# Refining a nanobody against a Flammeovirga STAS/SEC14 domain protein

Target, a STAS/SEC14 domain-containing protein from Flammeovirga (possibly a single domain of it): MNKIYTCNAAVIDVTDFPIVTMTCLSENPTHQDIIEFKALKEKVFDKFDTPFVVIDDSSNIKWISSSARAEYGRLLNEHDKRYQNLLRAYFIVAPNKLMKVILNTMNKIFKREIRQYVYDDIDMARSFAELDSEVIKSISNVS

Starting nanobody (VHH): DVQLQASGGGSVQAGGSLRLSCVASQNMATIRIVGWYRQVPGSQRERVALIYNTYPDYAGSVEGRFTISRDNAKNSIYLQMNNLKPEDSAVYYCRAFKGGSYWGQGTQVTVSS

Numbering is sequential along each chain, with no antibody scheme applied. The site centers on the target's N-terminal strands, including I4, T6, V11, D13 and T23, and on loop residues such as N8, L25 and N60.

At the start, the nanobody's CDR2 residues Y52, Y55 and D57 cover the strands, while I33 in CDR1 and R95, F97 and S101 in CDR3 gather around target L25. Binder R32 forms a salt bridge with the target's own D57, and framework R47 hydrogen-bonds to the backbone of target C7 and N8.

Every structure and outcome here is computed from a modelled interface, and none is measured. Each design mutates the current lead and is compared with it.

## Design 1: I33L + R95F

The predicted binding call for I33L + R95F is a gain. In CDR1, I33 packs against target T23 and L25, whereas L33 touches only L25. In CDR3, F95 replaces the arginine's hydrogen bond to the L25 backbone with packing against that residue, plausibly a good match for a greasy leucine.

The pose also shifts. Framework Y37 now packs and hydrogen-bonds at target N8, framework Q44 bonds to target T30, and binder Y52 loses touch with target V11. Neither mutation can take sole credit, and both carry forward in the new lead.

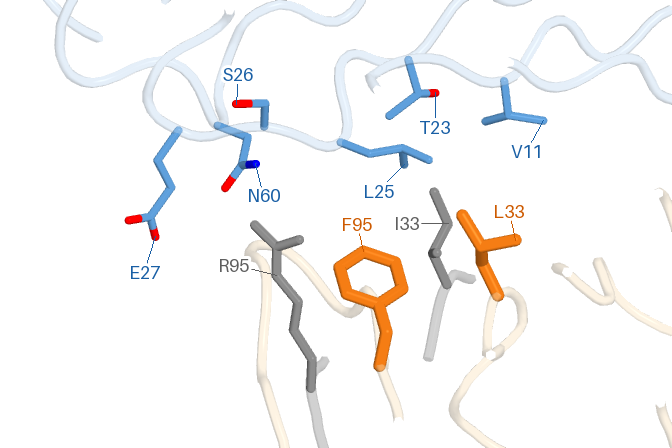
I33L + R95F near target T23, L25 and N60, with old side chains in gray, new ones in orange and target residues in blue. In every panel, a dashed line is a polar contact in that particular model; a bond that most other predictions lack is treated as absent in the text.

## Design 2: Y55E

Incorporating Y55E is predicted to boost affinity. The CDR2 tyrosine rests on target K3, I4 and T15, while glutamate keeps only I4. Binder R47 also loses its hydrogen bond to the target C7 backbone, and binder S101 its backbone bond to target N60.

These losses do not explain the gain. A negative charge near K3 may help, although no salt bridge appears. Y55E joins the lead.

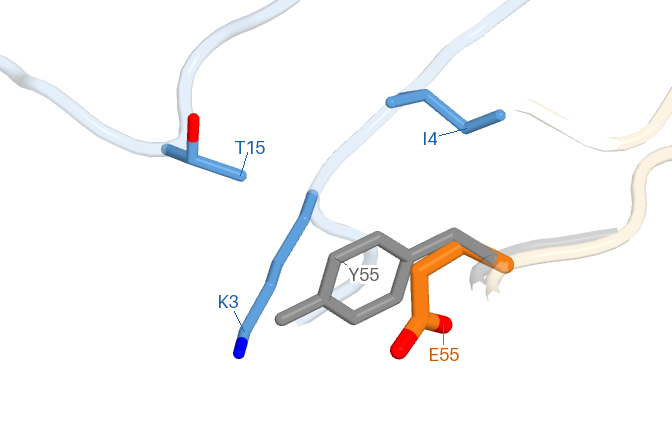
Y55E beside target K3, I4 and T15.

## Design 3: D57L + F97V

Looking at D57L + F97V, the computed verdict is strongly unfavorable, and no reliable binding pose emerges. In the current lead, CDR2's D57 packs on target T6 and hydrogen-bonds to both its side chain and backbone. CDR3's F97 spans target T23, L25 and N60. Leucine cannot make those side-chain bonds and valine has far less reach, so either could be responsible. The lead stands.

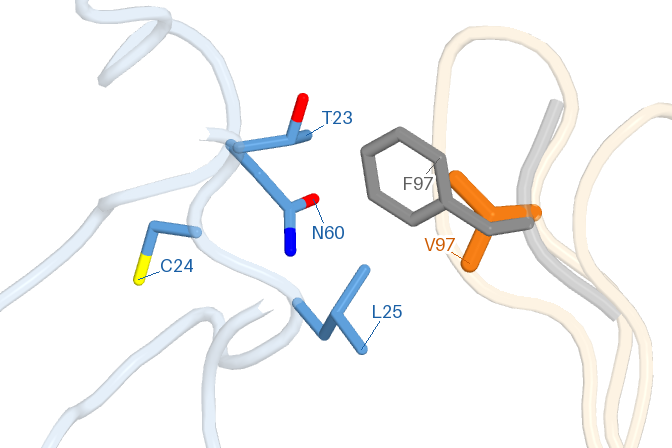
F97V laid onto the current lead's pose, with target T23, C24, L25 and N60.

## Design 4: S101Y

For S101Y, the predicted call is a large loss, with no dependable placement on the target. The small CDR3 serine hydrogen-bonds to target N60 and the L25 backbone. Tyrosine also has a hydroxyl, but carries it at the far end of a bulky ring, probably out of position for these partners. S101 stays.

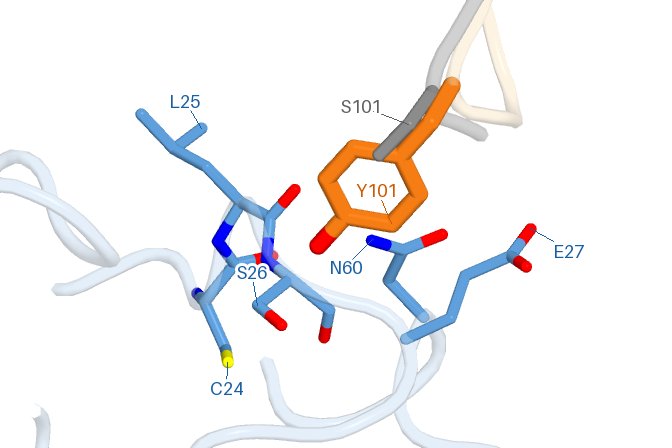
S101Y laid onto the current lead's pose, near target L25, E27 and N60.

## Design 5: Y52H + F97V

Incorporating Y52H + F97V is expected to reduce affinity sharply, and the modelled complex becomes uncertain. Y52, in CDR2, packs against target I4 and D13 and hydrogen-bonds to D13. Histidine is shorter and more polar, while valine again removes the ring at binder position 97. The pair is dropped, and histidine's own effect remains unknown.

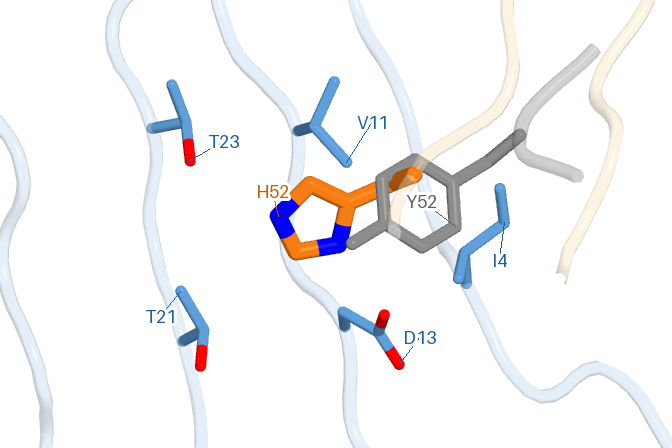
Y52H among target I4, V11, D13 and T23.

## Design 6: Y52F + G100V

For Y52F + G100V, the predicted verdict is unfavorable. F52 keeps the packing against target I4 and D13 but has no hydroxyl to bond to D13. In CDR3, position 100 only grazes target N60, whether glycine or valine.

The missing bond could matter, but so could restricting a flexible glycine in the loop. This design cannot separate the two, and neither mutation is kept.

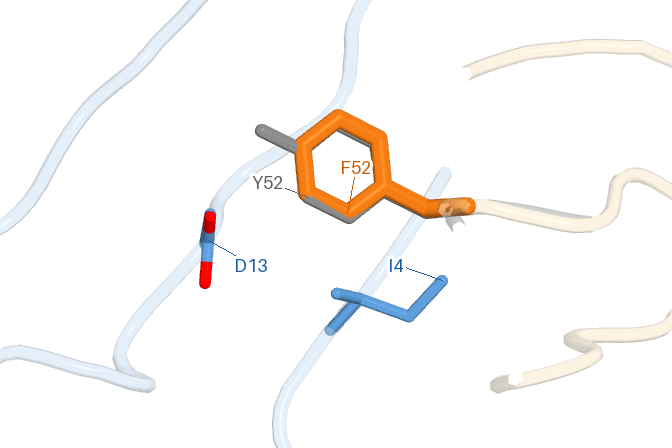
Y52F with target I4 and D13.

## Design 7: F97L

The computed call for F97L is a large loss. Leucine still reaches target T23 but gives up L25 and N60. Since both side chains are hydrophobic, the difference probably lies in shape, with the broad, flat ring bridging a surface that a branched chain cannot cover. The lead keeps F97.

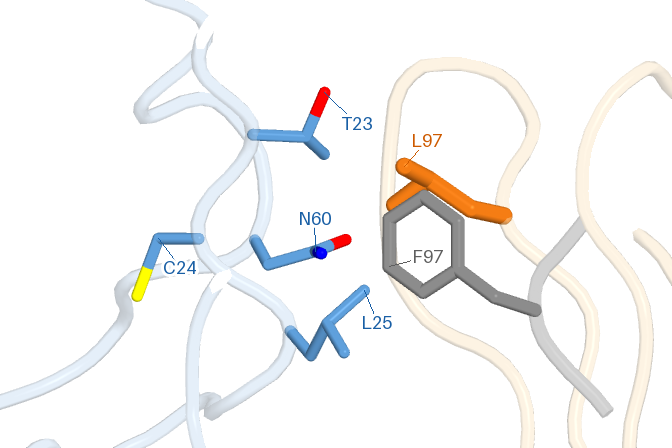
F97L against target T23, C24, L25 and N60.

## Design 8: D57V

Incorporating D57V is predicted to weaken binding greatly, leaving no trustworthy pose. Valine is close to aspartate in size but cannot hydrogen-bond to the hydroxyl or backbone of target T6. Those polar groups would likely be covered without a partner, which is costly. The mutation is discarded.

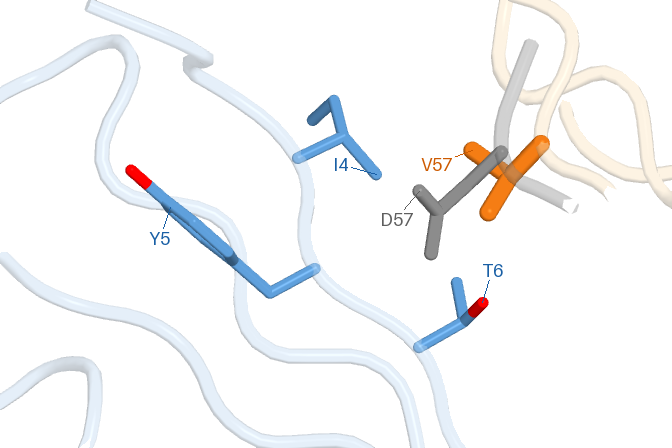
D57V beside target I4, Y5 and T6.

## Design 9: F97M

Looking at F97M, the modelled verdict is strongly unfavorable, and the nanobody cannot be placed with confidence. Methionine is long and hydrophobic, but also thin and flexible. It seems a poor substitute for a rigid ring lying across target T23, L25 and N60, so F97 remains.

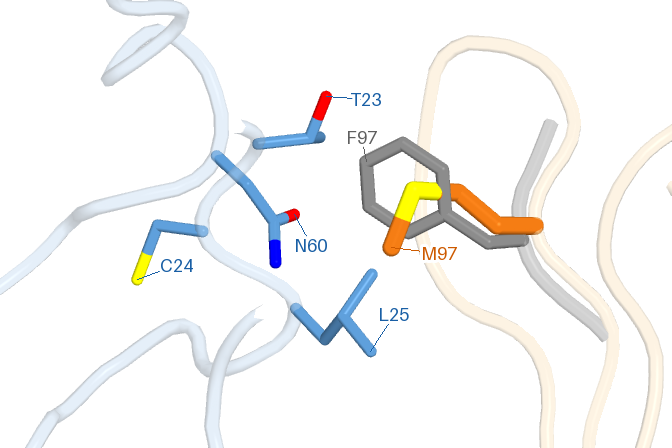
F97M laid onto the current lead's pose, with target T23, C24, L25 and N60.

## Design 10: Y52N

The predicted call for Y52N is a large loss, without a reliable pose. Asparagine can donate hydrogen bonds, but it may be too short to reach target D13 as tyrosine does, and it offers target I4 little nonpolar surface. The lead is unchanged.

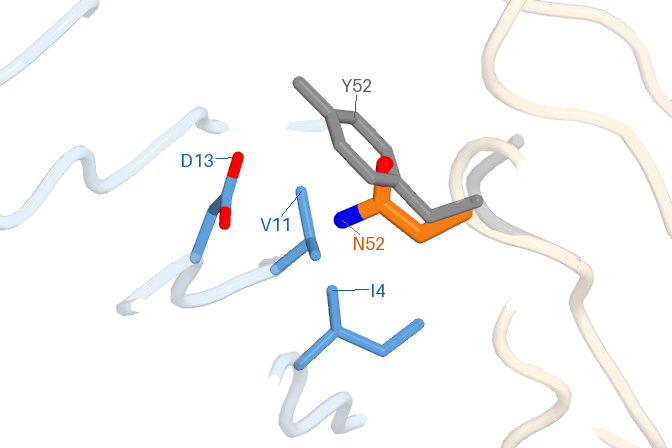
Y52N laid onto the current lead's pose, near target I4, V11 and D13.

## Design 11: S101Q

Incorporating S101Q is expected to lower affinity substantially. Glutamine keeps the hydrogen bond to the target L25 backbone and adds packing on L25, while binder L33 picks up target V11. However, the bond to target N60 disappears.

Taken with S101Y, this suggests that the position needs a short polar side chain to engage both partners, and that extra packing does not compensate. Serine is retained.

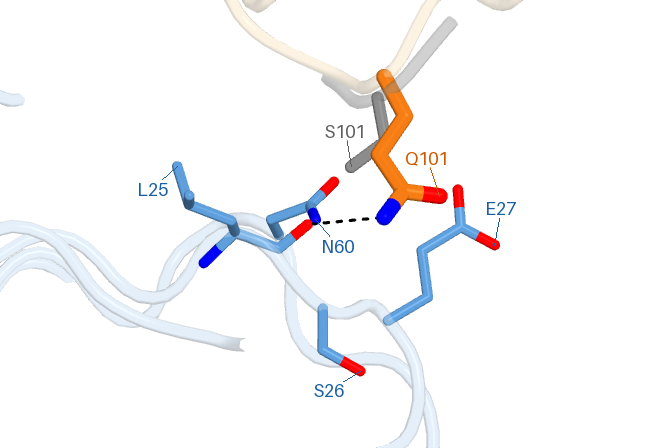
S101Q with target L25, S26, E27 and N60.

## Design 12: F97V

For F97V alone, the computed verdict is strongly unfavorable, with no credible pose. Valine is presumably too small to span target T23, L25 and N60, and it is not adopted. This mutation is enough to account for designs 3 and 5, so those results say little about D57L or Y52H.

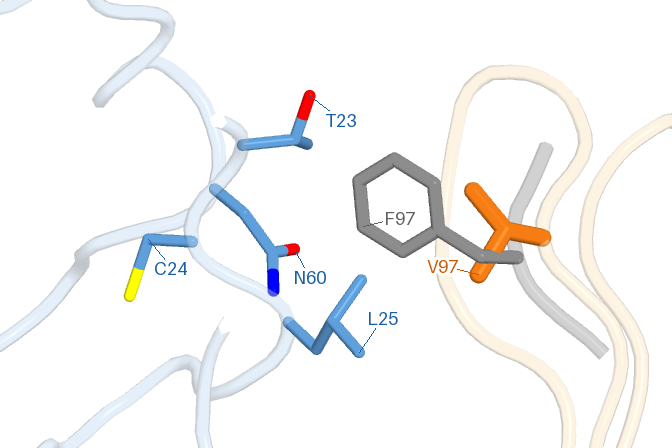
F97V laid onto the current lead's pose, facing target T23, C24, L25 and N60.

## Design 13: Y52K

The predicted call for Y52K is a large loss, and the pose is unresolved. Lysine could in principle replace tyrosine's hydrogen bond to target D13 with a salt bridge. Yet its charge would also sit near hydrophobic I4 and V11, where shedding water may cost more than the pairing returns. The lead stays as it is.

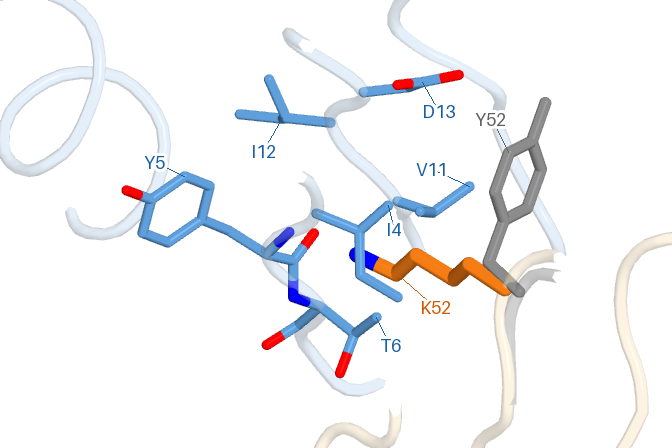
Y52K laid onto the current lead's pose, near target I4, V11 and D13.

## Design 14: Y52M

Incorporating Y52M is predicted to boost affinity greatly. Methionine gives up the hydrogen bond to target D13 but packs against I4, D13 and now V11. Around it, binder R32 forms a salt bridge with D13, binder E55 packs on target K3, and binder D57 adds contact with I4.

A flexible, uncharged chain seems to fit this nonpolar patch better than a ring, while leaving D13 free to pair with arginine. The tyrosine's hydrogen bond is therefore dispensable in the model. Y52M enters the lead.

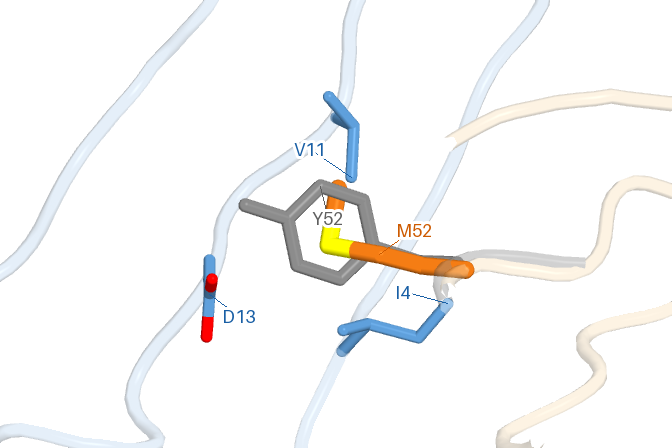
Y52M against target I4, V11 and D13.

## Design 15: D57L

Looking at D57L alone, the predicted verdict is strongly unfavorable, and no convincing pose is found. Binder D57 now packs on target I4 as well as T6, which a leucine might also do. However, leucine cannot reproduce the hydrogen bonds to T6, the likely reason for the drop. D57 stays.

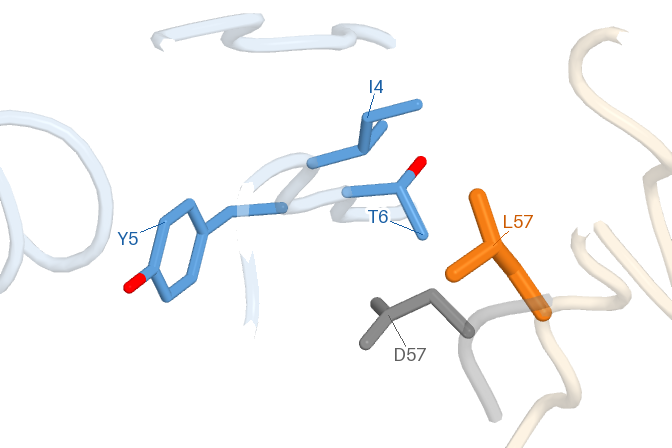
D57L beside target I4, Y5 and T6.

## Design 16: D57I

The computed call for D57I is a large loss, again without a dependable pose. Like valine and leucine, isoleucine has no polar group to offer target T6. That all three shapes fare so poorly points to lost hydrogen bonding as the common cause. The lead keeps its aspartate.

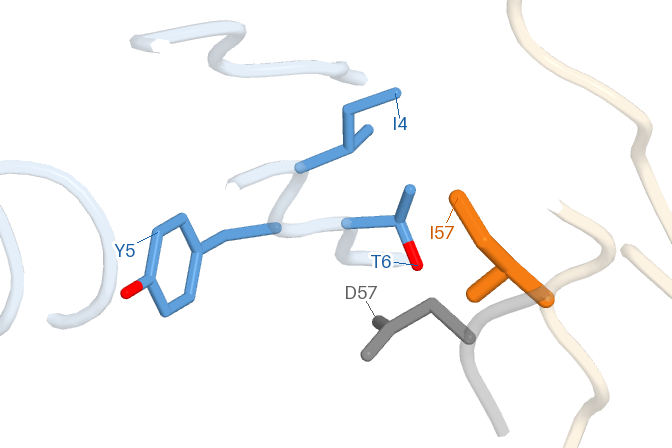
D57I beside target I4, Y5 and T6.

## What this target wants from a binder

The best design overall is design 14, which carries I33L + Y52M + Y55E + R95F. It has a confidently modelled interface and is predicted to bind far better than the starting nanobody.

Final sequence: DVQLQASGGGSVQAGGSLRLSCVASQNMATIRLVGWYRQVPGSQRERVALIMNTEPDYAGSVEGRFTISRDNAKNSIYLQMNNLKPEDSAVYYCFAFKGGSYWGQGTQVTVSS

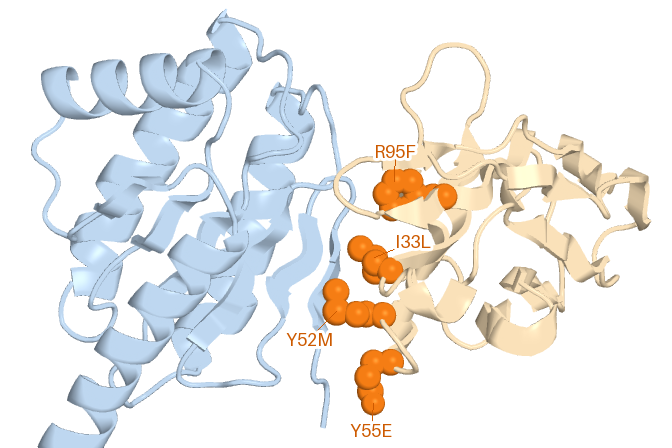
The whole final complex, with the target in pale blue, the binder in pale orange and side chains that differ from the start as orange spheres.

Along the target's strands, the predictions favor polar anchoring next to nonpolar packing. Binder D57 hydrogen-bonds to target T6, supported by framework R47, while M52 covers target I4 and V11 and R32 pairs with target D13. Glutamate is preferred to tyrosine at binder position 55, near target K3, for reasons that remain unclear.

Around target L25, the predictions favor a hydrophobic cluster of binder L33, F95 and F97, although the first two were only tested together. Position 97 appears to need its aromatic ring, and position 101 a small polar side chain that bonds to both target N60 and the L25 backbone. Framework Y37, R45 and Q44 extend the interface to target N8, T30 and D33, but were never varied.

The predictions argue against aliphatic side chains at binder position 57, smaller or more flexible ones at 97, larger ones at 101, and asparagine or lysine at 52. Hydrophobicity alone is a poor guide here, since methionine is strongly favored at 52 and strongly disfavored at 97, where the target presents a different surface.